The target is a type II toxin-antitoxin system death-on-curing family toxin from Weissella cibaria.

Target sequence: MSQVKYLTAAEVLHLNETAIATLGGGNAGVQSPRAFDVVITQPQQIVFGQEMYPTIWLKAAYMMQQIVKTPVFVDGSKRTAMLVVQTFLTANGYDPRQIFLKMYRRLRLK

Starting nanobody (VHH), numbered sequentially along the chain: QVQLVESGGGLVQAEGSLRLSCLVSGDVSHIIFMGWYRQAPGKQREFVARIWFLGSTDYADSVRGRFTISKDNSKKTLYLQMGSLQPEDTAVYYCRLLSVLDYWGQGTQVTVSS

Backbone model:
Amino acid sequence: MSQVKYLTAAEVLHLNETAIATLGGGNAGVQSPRAFDVVITQPQQIVFGQEMYPTIWLKAAYMMQQIVKTPVFVDGSKRTAMLVVQTFLTANGYDPRQIFLKMYRRLRLK
Amino acid sequence: QVQLVESGGGLVQAEGSLRLSCLVSGDVSHIIFMGWYRQAPGKQREFVARIWFLGSTDYADSVRGRFTISKDNSKKTLYLQMGSLQPEDTAVYYCRLLSVLDYWGQGTQVTVSS
């Protein structure tokens, strides 16, 4: 497999729903539809013939930062960001366990 | 406790077909995707096919058009229909289920003779 597998809007929304379910409370859903669309589309942007985020790690970092710092979702932003990064790296053949464990311990999970 | 149990492997002649099954025992909520991976002797484990929670699918280029992944939620079973099998498809095939945890089956051997 030579192409990057990007998460679709439906897949990312499912991860927010999963994050809310594991918190035991809160409301799933998109707070800002435009910010949500940017999370989906920005990691694959090419400007003047150059990828804006040319490595898997930069793409993952961008998505994590946007989900955590911008109110993309009603609730569960940190846990959603973790699931998005885990799923994206896993789907592209990377093992997120070491980074995932460190991030998981720093994020408050409920 | 969640377990993934593969079945349906075996010996088949080239150009033949097999259907692999993966039964999910135990309760798993919030599945992100399920998939099939394979490992031939002396090679790294490689992706074969994946089905996302809402039904979209991904395939490795080497199997696209020959293999079909599907699931039956009522039976808690993932399938891989393998057609036009070639000796290069010989491997141990593993079922994977990703939720908040990452589950793997024990594998089932597929051998394709020429």

All structures and binding outcomes described here are computational estimates, and none has been measured.

The first mutant changes W to R at position 52 and F to H at position 53, both in the binder's CDR2, and is a poorer predicted binder than the starting design. In that design, W52 lies against K5, L7, E11, T87 and A91 of the target, while F53 meets target H14. The mutant cannot be placed reliably, so its contacts are unknown. Trading hydrophobic rings for charged or polar groups probably costs packing, although either substitution could be responsible. The starting design remains the baseline, the best design so far, on which each mutant is built.

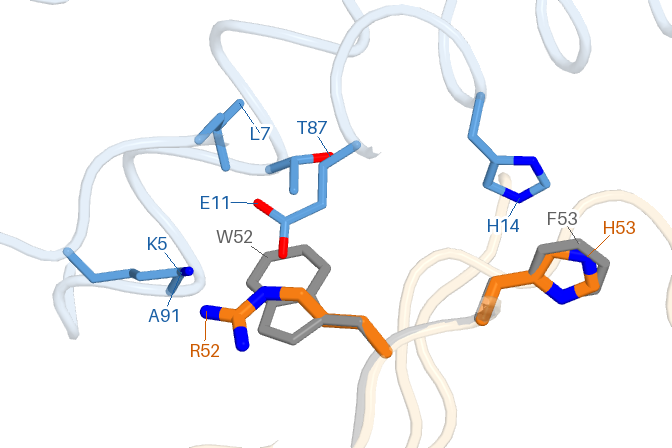
W to R at position 52 and F to H at position 53, overlaid on the baseline pose, with old side chains gray, new ones orange, and target K5, L7, E11, H14, T87 and A91 blue. Only one of the repeated predictions is pictured each time, with dashes for its possible hydrogen bonds; the description keeps to bonds found in a majority of the models.

With V to T at position 100 and D to S at position 102, both in CDR3, predicted affinity falls. Binder V100 rests against target T22 in the baseline, whereas D102 has no steady partner on the target. Threonine keeps the branched shape of valine but swaps a methyl for a hydroxyl, which may suit that contact less well. No dependable model of the mutant complex is available to check this.

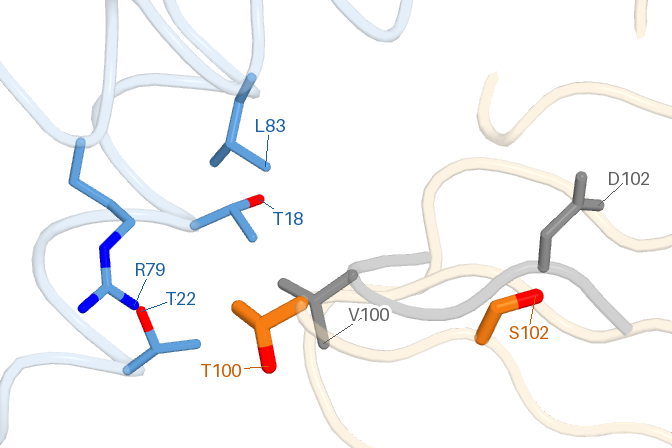
V to T at position 100 and D to S at position 102, with target T18, T22, R79 and L83.

Substituting H to R at position 30 in CDR1 and L to N at position 101 in CDR3 gives a poorer predicted binder. Binder H30 sits against target T18 and A21, and L101 makes no consistent target contact. The mutant's orientation is uncertain. A long, charged arginine may fit poorly beside those small target side chains, or asparagine may alter the shape of CDR3.

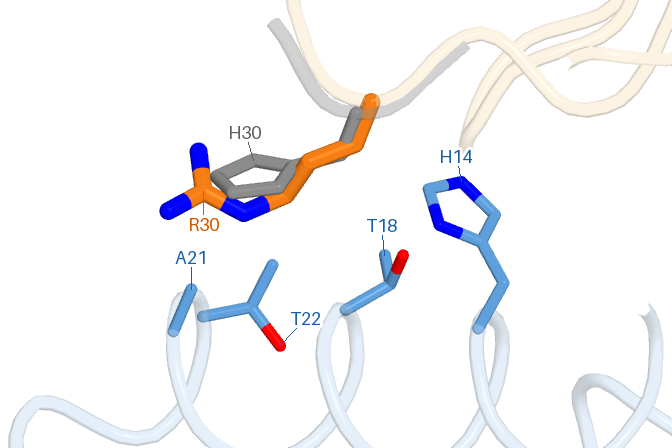
H to R at position 30, with target H14, T18, A21 and T22.

A single substitution in CDR2, S to M at position 56, lowers predicted affinity. The binder's serine forms a hydrogen bond with target E11, and no convincing bound arrangement emerges with methionine. Because the methionine side chain is larger and cannot donate a hydrogen bond to a carboxylate, the likely cause is loss of that bond, crowding, or both.

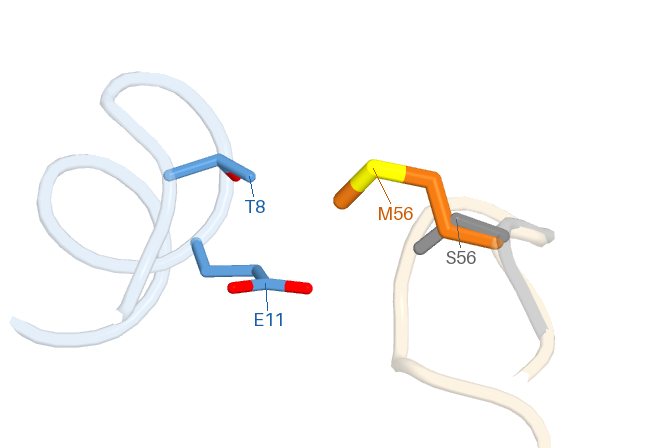
S to M at position 56, overlaid on the baseline pose, with target T8 and E11.

The mutant carrying I to N at position 31 in CDR1 and L to N at position 98 in CDR3 is a poorer predicted binder. In the baseline, binder I31 bonds to target H14 through its backbone, and L98 leans on target T90. Neither contact can be assessed in the mutant, whose placement is unresolved. Asparagine could in principle keep a backbone hydrogen bond, so lost nonpolar packing at position 98 is a plausible but unproven explanation.

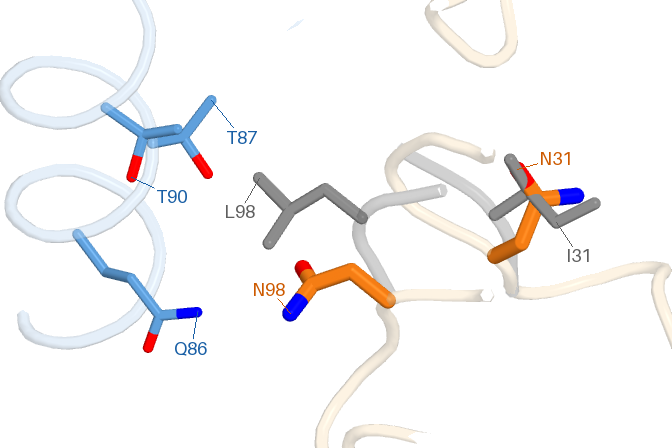
L to N at position 98 and I to N at position 31, with target Q86, T87 and T90.

When H to Y at position 30 is paired with W to I at position 52, predicted affinity falls. The baseline sets binder H30 against target T18 and A21, and W52 against the patch around target L7 and T87, but the mutant has no well-defined position. Isoleucine is hydrophobic yet may be too small to replace the flat indole, and the larger ring at position 30 could also interfere.

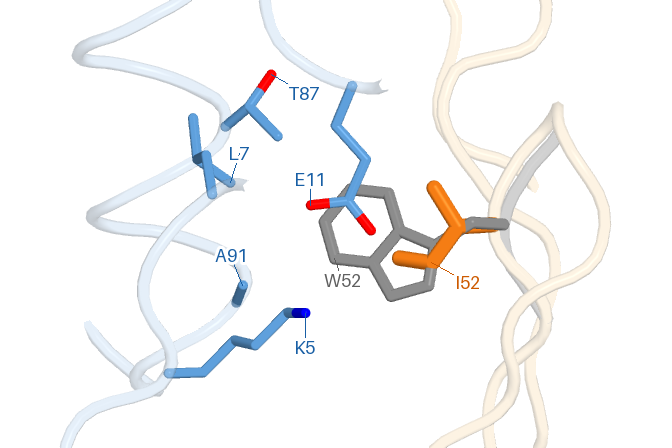
W to I at position 52, overlaid on the baseline pose, with target K5, L7, E11, T87 and A91.

Changing I to F at position 32 in CDR1 and W to Y at position 52 yields a poorer predicted binder. Binder I32 makes a hydrophobic contact with target L15, which phenylalanine might crowd. Tyrosine keeps position 52 aromatic but offers less surface than tryptophan. The mutant complex is too uncertain to distinguish these possibilities.

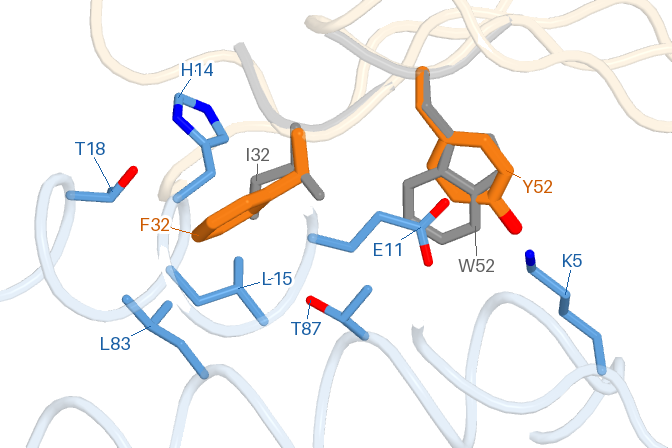
W to Y at position 52 and I to F at position 32, overlaid on the baseline pose, with target K5, E11, H14, L15, T18, L83 and T87.

With I to R at position 31 and L to F at position 98, predicted affinity rises sharply. Binder R31 keeps the backbone hydrogen bond to target H14. Where leucine reached only target T90, F98 spreads across Q86, T87 and T90, and binder H30 also gains a contact with target T22. The broad phenyl ring probably covers this helical surface better, though a contribution from arginine cannot be separated out. Both substitutions enter the baseline.

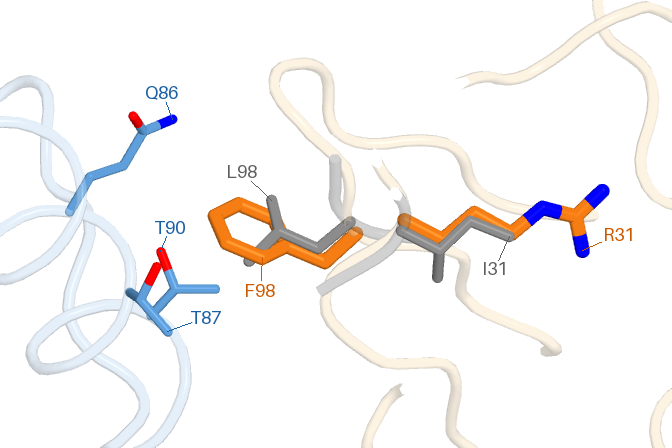
L to F at position 98 and I to R at position 31, with target Q86, T87 and T90.

The substitution S to H at position 29, in CDR1, makes a better predicted binder. Neither serine nor histidine touches the target consistently, so the contacts do not explain the gain. H29 is carried into the baseline.

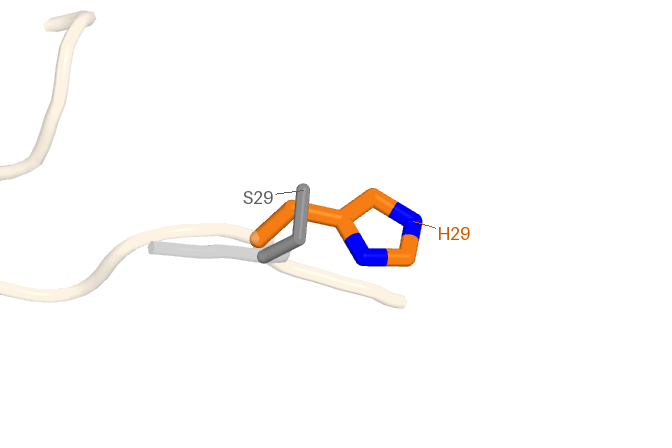
S to H at position 29, with no target residue near enough to be drawn.

For R to N at position 50 and F to I at position 53, both in CDR2, predicted affinity falls steeply. In the current baseline, binder R50 lies against target A91 and hydrogen-bonds to its backbone, while F53 rests on target H14. The mutant settles into no clear orientation. Asparagine may be too short to reach that backbone, and isoleucine has no ring to set against the histidine.

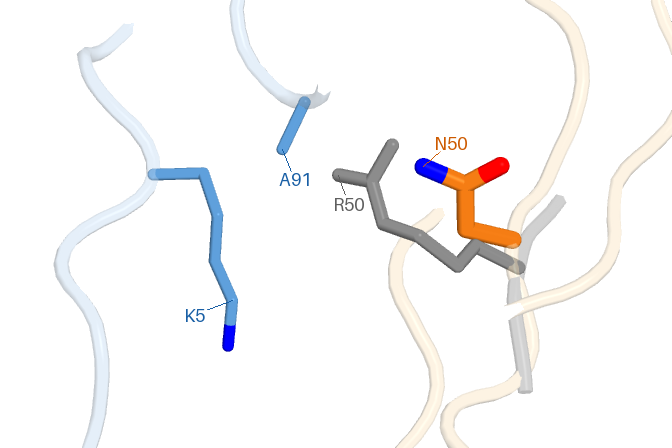
R to N at position 50, with target K5 and A91.

Combining H to E at position 30 with I to S at position 32 produces a much poorer predicted binder. Binder H30 spans target T18, A21 and T22 in the baseline, and I32 meets target L15, but the new contacts cannot be established. Serine would give up much of the hydrophobic surface facing L15, and glutamate would bring a charge to an uncharged patch. Either could account for the loss.

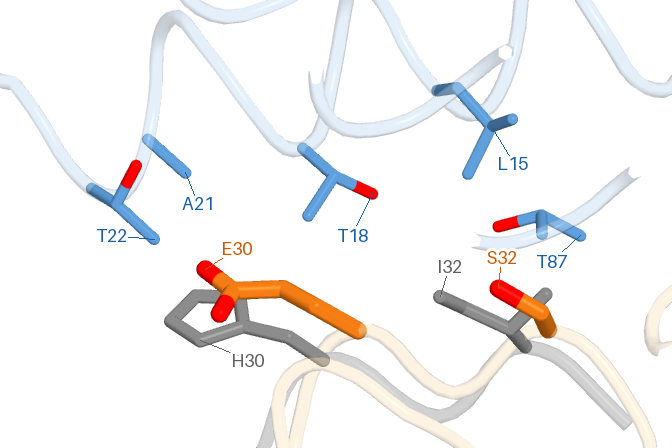
H to E at position 30 and I to S at position 32, with target L15, T18, A21, T22 and T87.

With R to S at position 31 and V to H at position 100, predicted affinity falls far below the baseline. Binder R31 engages target H14 through its backbone, and V100 now only grazes target Q86. The mutant lacks a trustworthy bound model, and these contacts offer no clear reason for so large a drop.

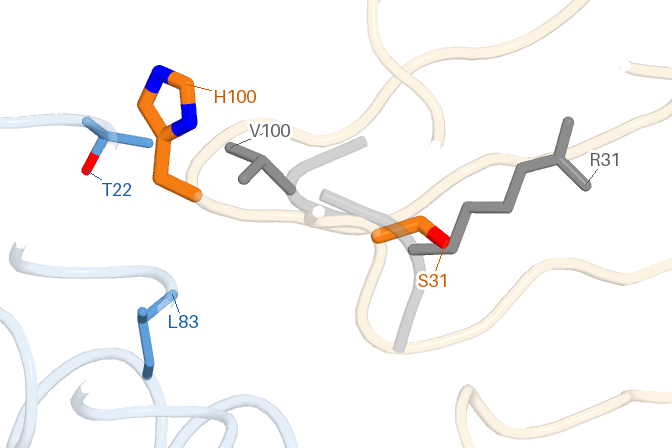
V to H at position 100 and R to S at position 31, with target T22 and L83.

The mutant with I to Y at position 32 and F to H at position 98 is a far poorer predicted binder. Its placement is unreliable, so the fate of the contacts with target L15 and with Q86, T87 and T90 is unknown. Tyrosine may be too bulky beside L15, as suggested for phenylalanine. Histidine keeps a ring at position 98, but a smaller, more polar one that probably packs less well.

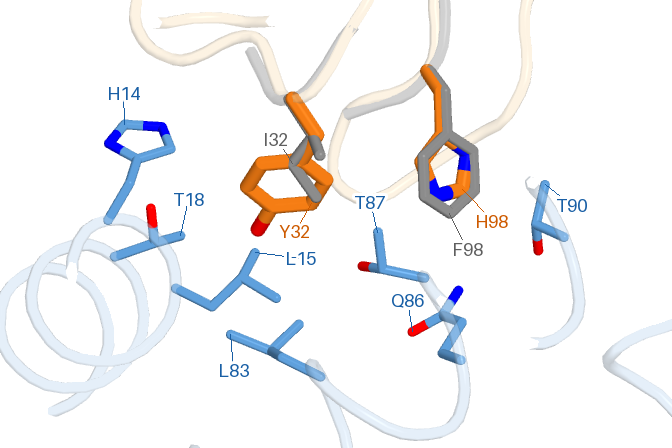
F to H at position 98 and I to Y at position 32, overlaid on the baseline pose, with target H14, L15, T18, L83, Q86, T87 and T90.

Substituting W to L at position 52 causes a large fall in predicted affinity. In this baseline the binder's tryptophan contacts target K5, L7, E11, T87 and A91 and also hydrogen-bonds to E11. With leucine, no credible complex is obtained. This mutant isolates position 52 and suggests that hydrophobicity is not enough: the broad indole appears necessary to bridge two stretches of the target that are distant in sequence.

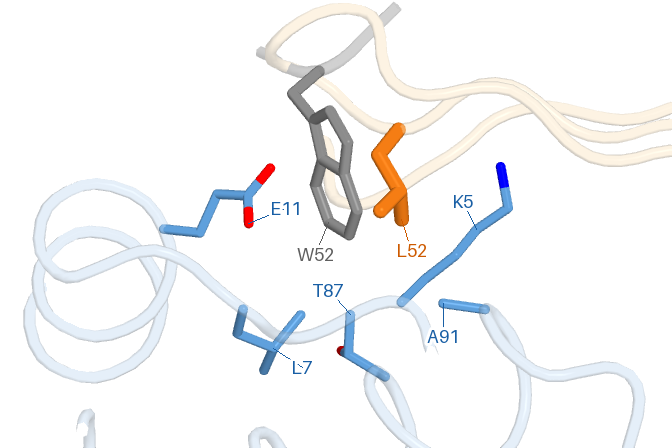
W to L at position 52, with target K5, L7, E11, T87 and A91.

In CDR2, L to F at position 54 gives a much poorer predicted binder. The binder's leucine just brushes target A10, whereas phenylalanine lies against target H14. Since H14 already partners binder F53 and the backbone of R31, another ring may disturb that arrangement. A new contact is therefore not necessarily a favorable one.

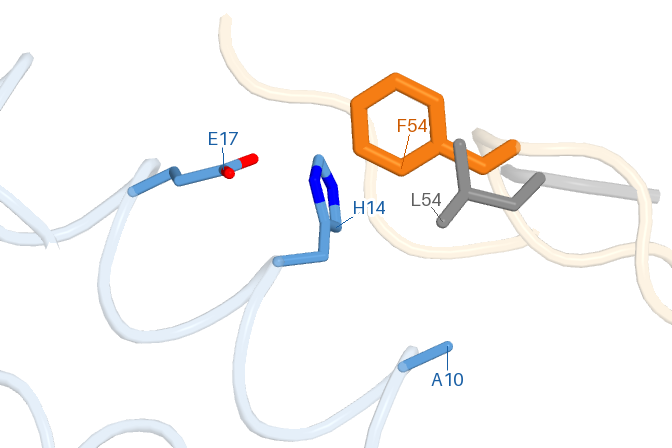
L to F at position 54, with target A10, H14 and E17.

When H to S at position 30 accompanies L to S at position 54, predicted affinity rises. Binder S30 retains the contact with target T18 but gives up A21 and T22, and S54 loses the marginal contact with target A10. Small polar side chains may relieve crowding at the rim of the interface or tolerate solvent better, though the share of each is unknown. Both serines join the baseline.

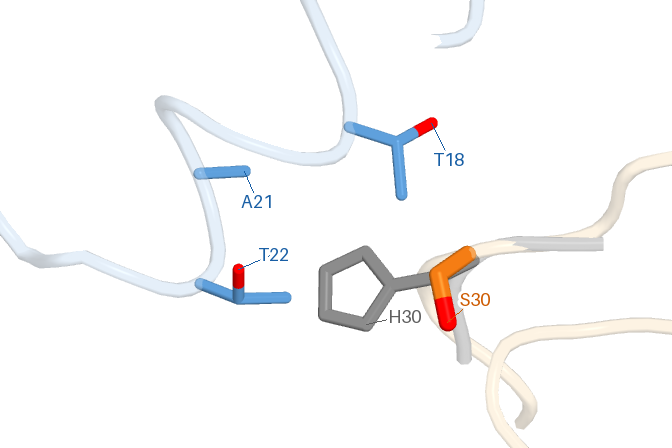
H to S at position 30, with target T18, A21 and T22.

Introducing R to D at position 50 and F to G at position 53 makes a far poorer predicted binder. The mutant cannot be positioned with confidence. Unlike arginine, the aspartate side chain cannot donate a hydrogen bond to the backbone of target A91, and glycine leaves no side chain to cover target H14. The result resembles that of the earlier mutant at these two positions and again does not separate them.

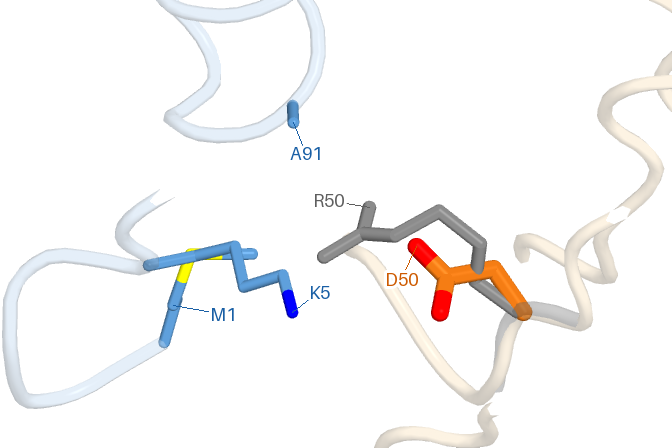
R to D at position 50, overlaid on the baseline pose, with target M1, K5 and A91.

With R to E at position 31 and W to N at position 52, predicted affinity falls markedly, and no reliable binding mode is found. Asparagine is unlikely to cover target K5, L7, E11, T87 and A91 as tryptophan does. Given the leucine result at position 52, that loss could suffice, leaving the effect of charge reversal at position 31 undetermined.

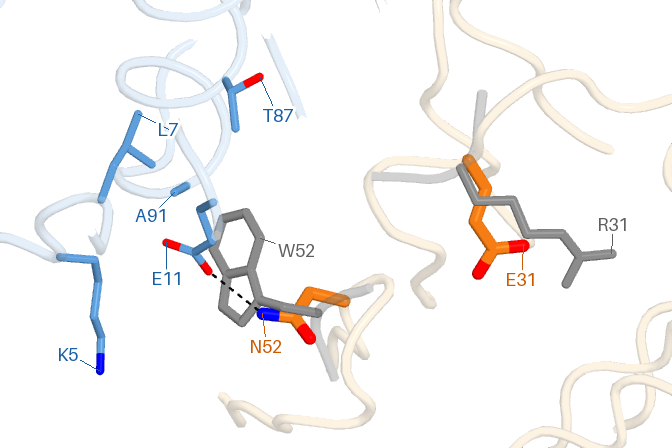
W to N at position 52 and R to E at position 31, with target K5, L7, E11, T87 and A91.

The mutant combining S to D at position 54 and F to L at position 98 is a much poorer predicted binder. Binder S54 has no regular target partner, whereas F98 covers target Q86, T87 and T90. The mutant's own contacts are unresolved. Returning to leucine while keeping R31 supports a role for the phenyl ring in the earlier gain, although an unfavorable charge at position 54 cannot be excluded.

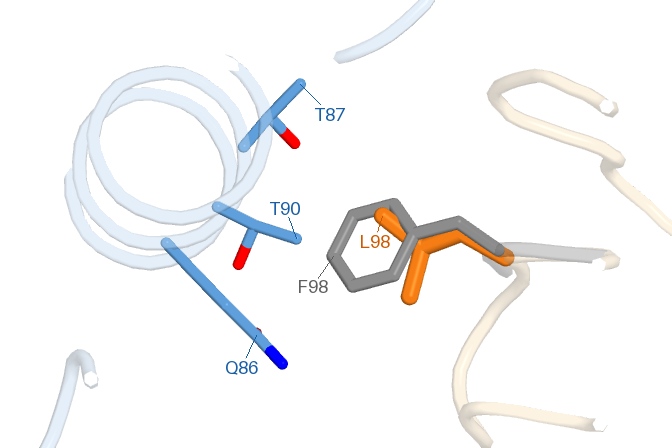
F to L at position 98, overlaid on the baseline pose, with target Q86, T87 and T90.

The best design overall carries S to H at position 29, H to S at position 30, I to R at position 31, L to S at position 54 and L to F at position 98. It is a far better predicted binder than the starting design, and its interface is modelled with moderate confidence.

Final sequence: QVQLVESGGGLVQAEGSLRLSCLVSGDVHSRIFMGWYRQAPGKQREFVARIWFSGSTDYADSVRGRFTISKDNSKKTLYLQMGSLQPEDTAVYYCRLFSVLDYWGQGTQVTVSS

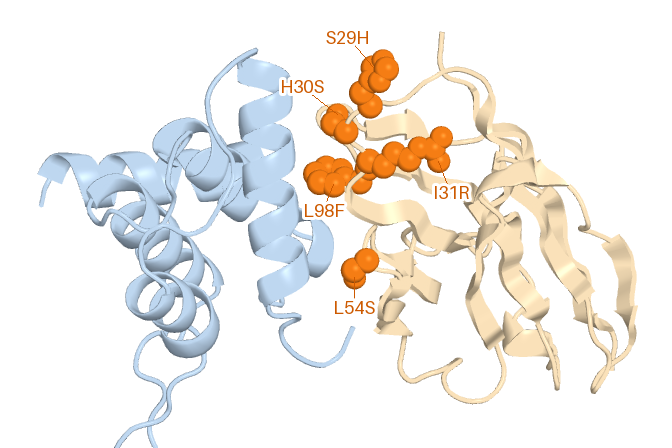
The whole final complex, with the target pale blue, the binder pale orange and side chains that differ from the start as orange spheres.

Against this target, the predictions favor large aromatic side chains at two binder positions: tryptophan at 52, spanning target K5, L7, E11, T87 and A91, and phenylalanine at 98, over target Q86, T87 and T90. They also favor a small hydrogen-bond donor at 56, facing target E11. Evidence from paired substitutions supports keeping aliphatic I32 on target L15, aromatic F53 on target H14 and the long donor R50 at the backbone of target A91. The backbone of binder R31 bonds to target H14. Binder F33 on target T90, framework F47 on target M1 and a salt bridge from D58 to target K5 complete the modelled interface but remain untested.

At the rim, the predictions favor histidine at 29 and the pair of serines at 30 and 54. They disfavor replacing W52, or placing methionine at 56 or phenylalanine at 54. Less certainly, because these changes never appear alone, they also disfavor smaller or polar residues at 98, aromatic or polar residues at 32, charged or bulky residues at 30, and polar residues at 100.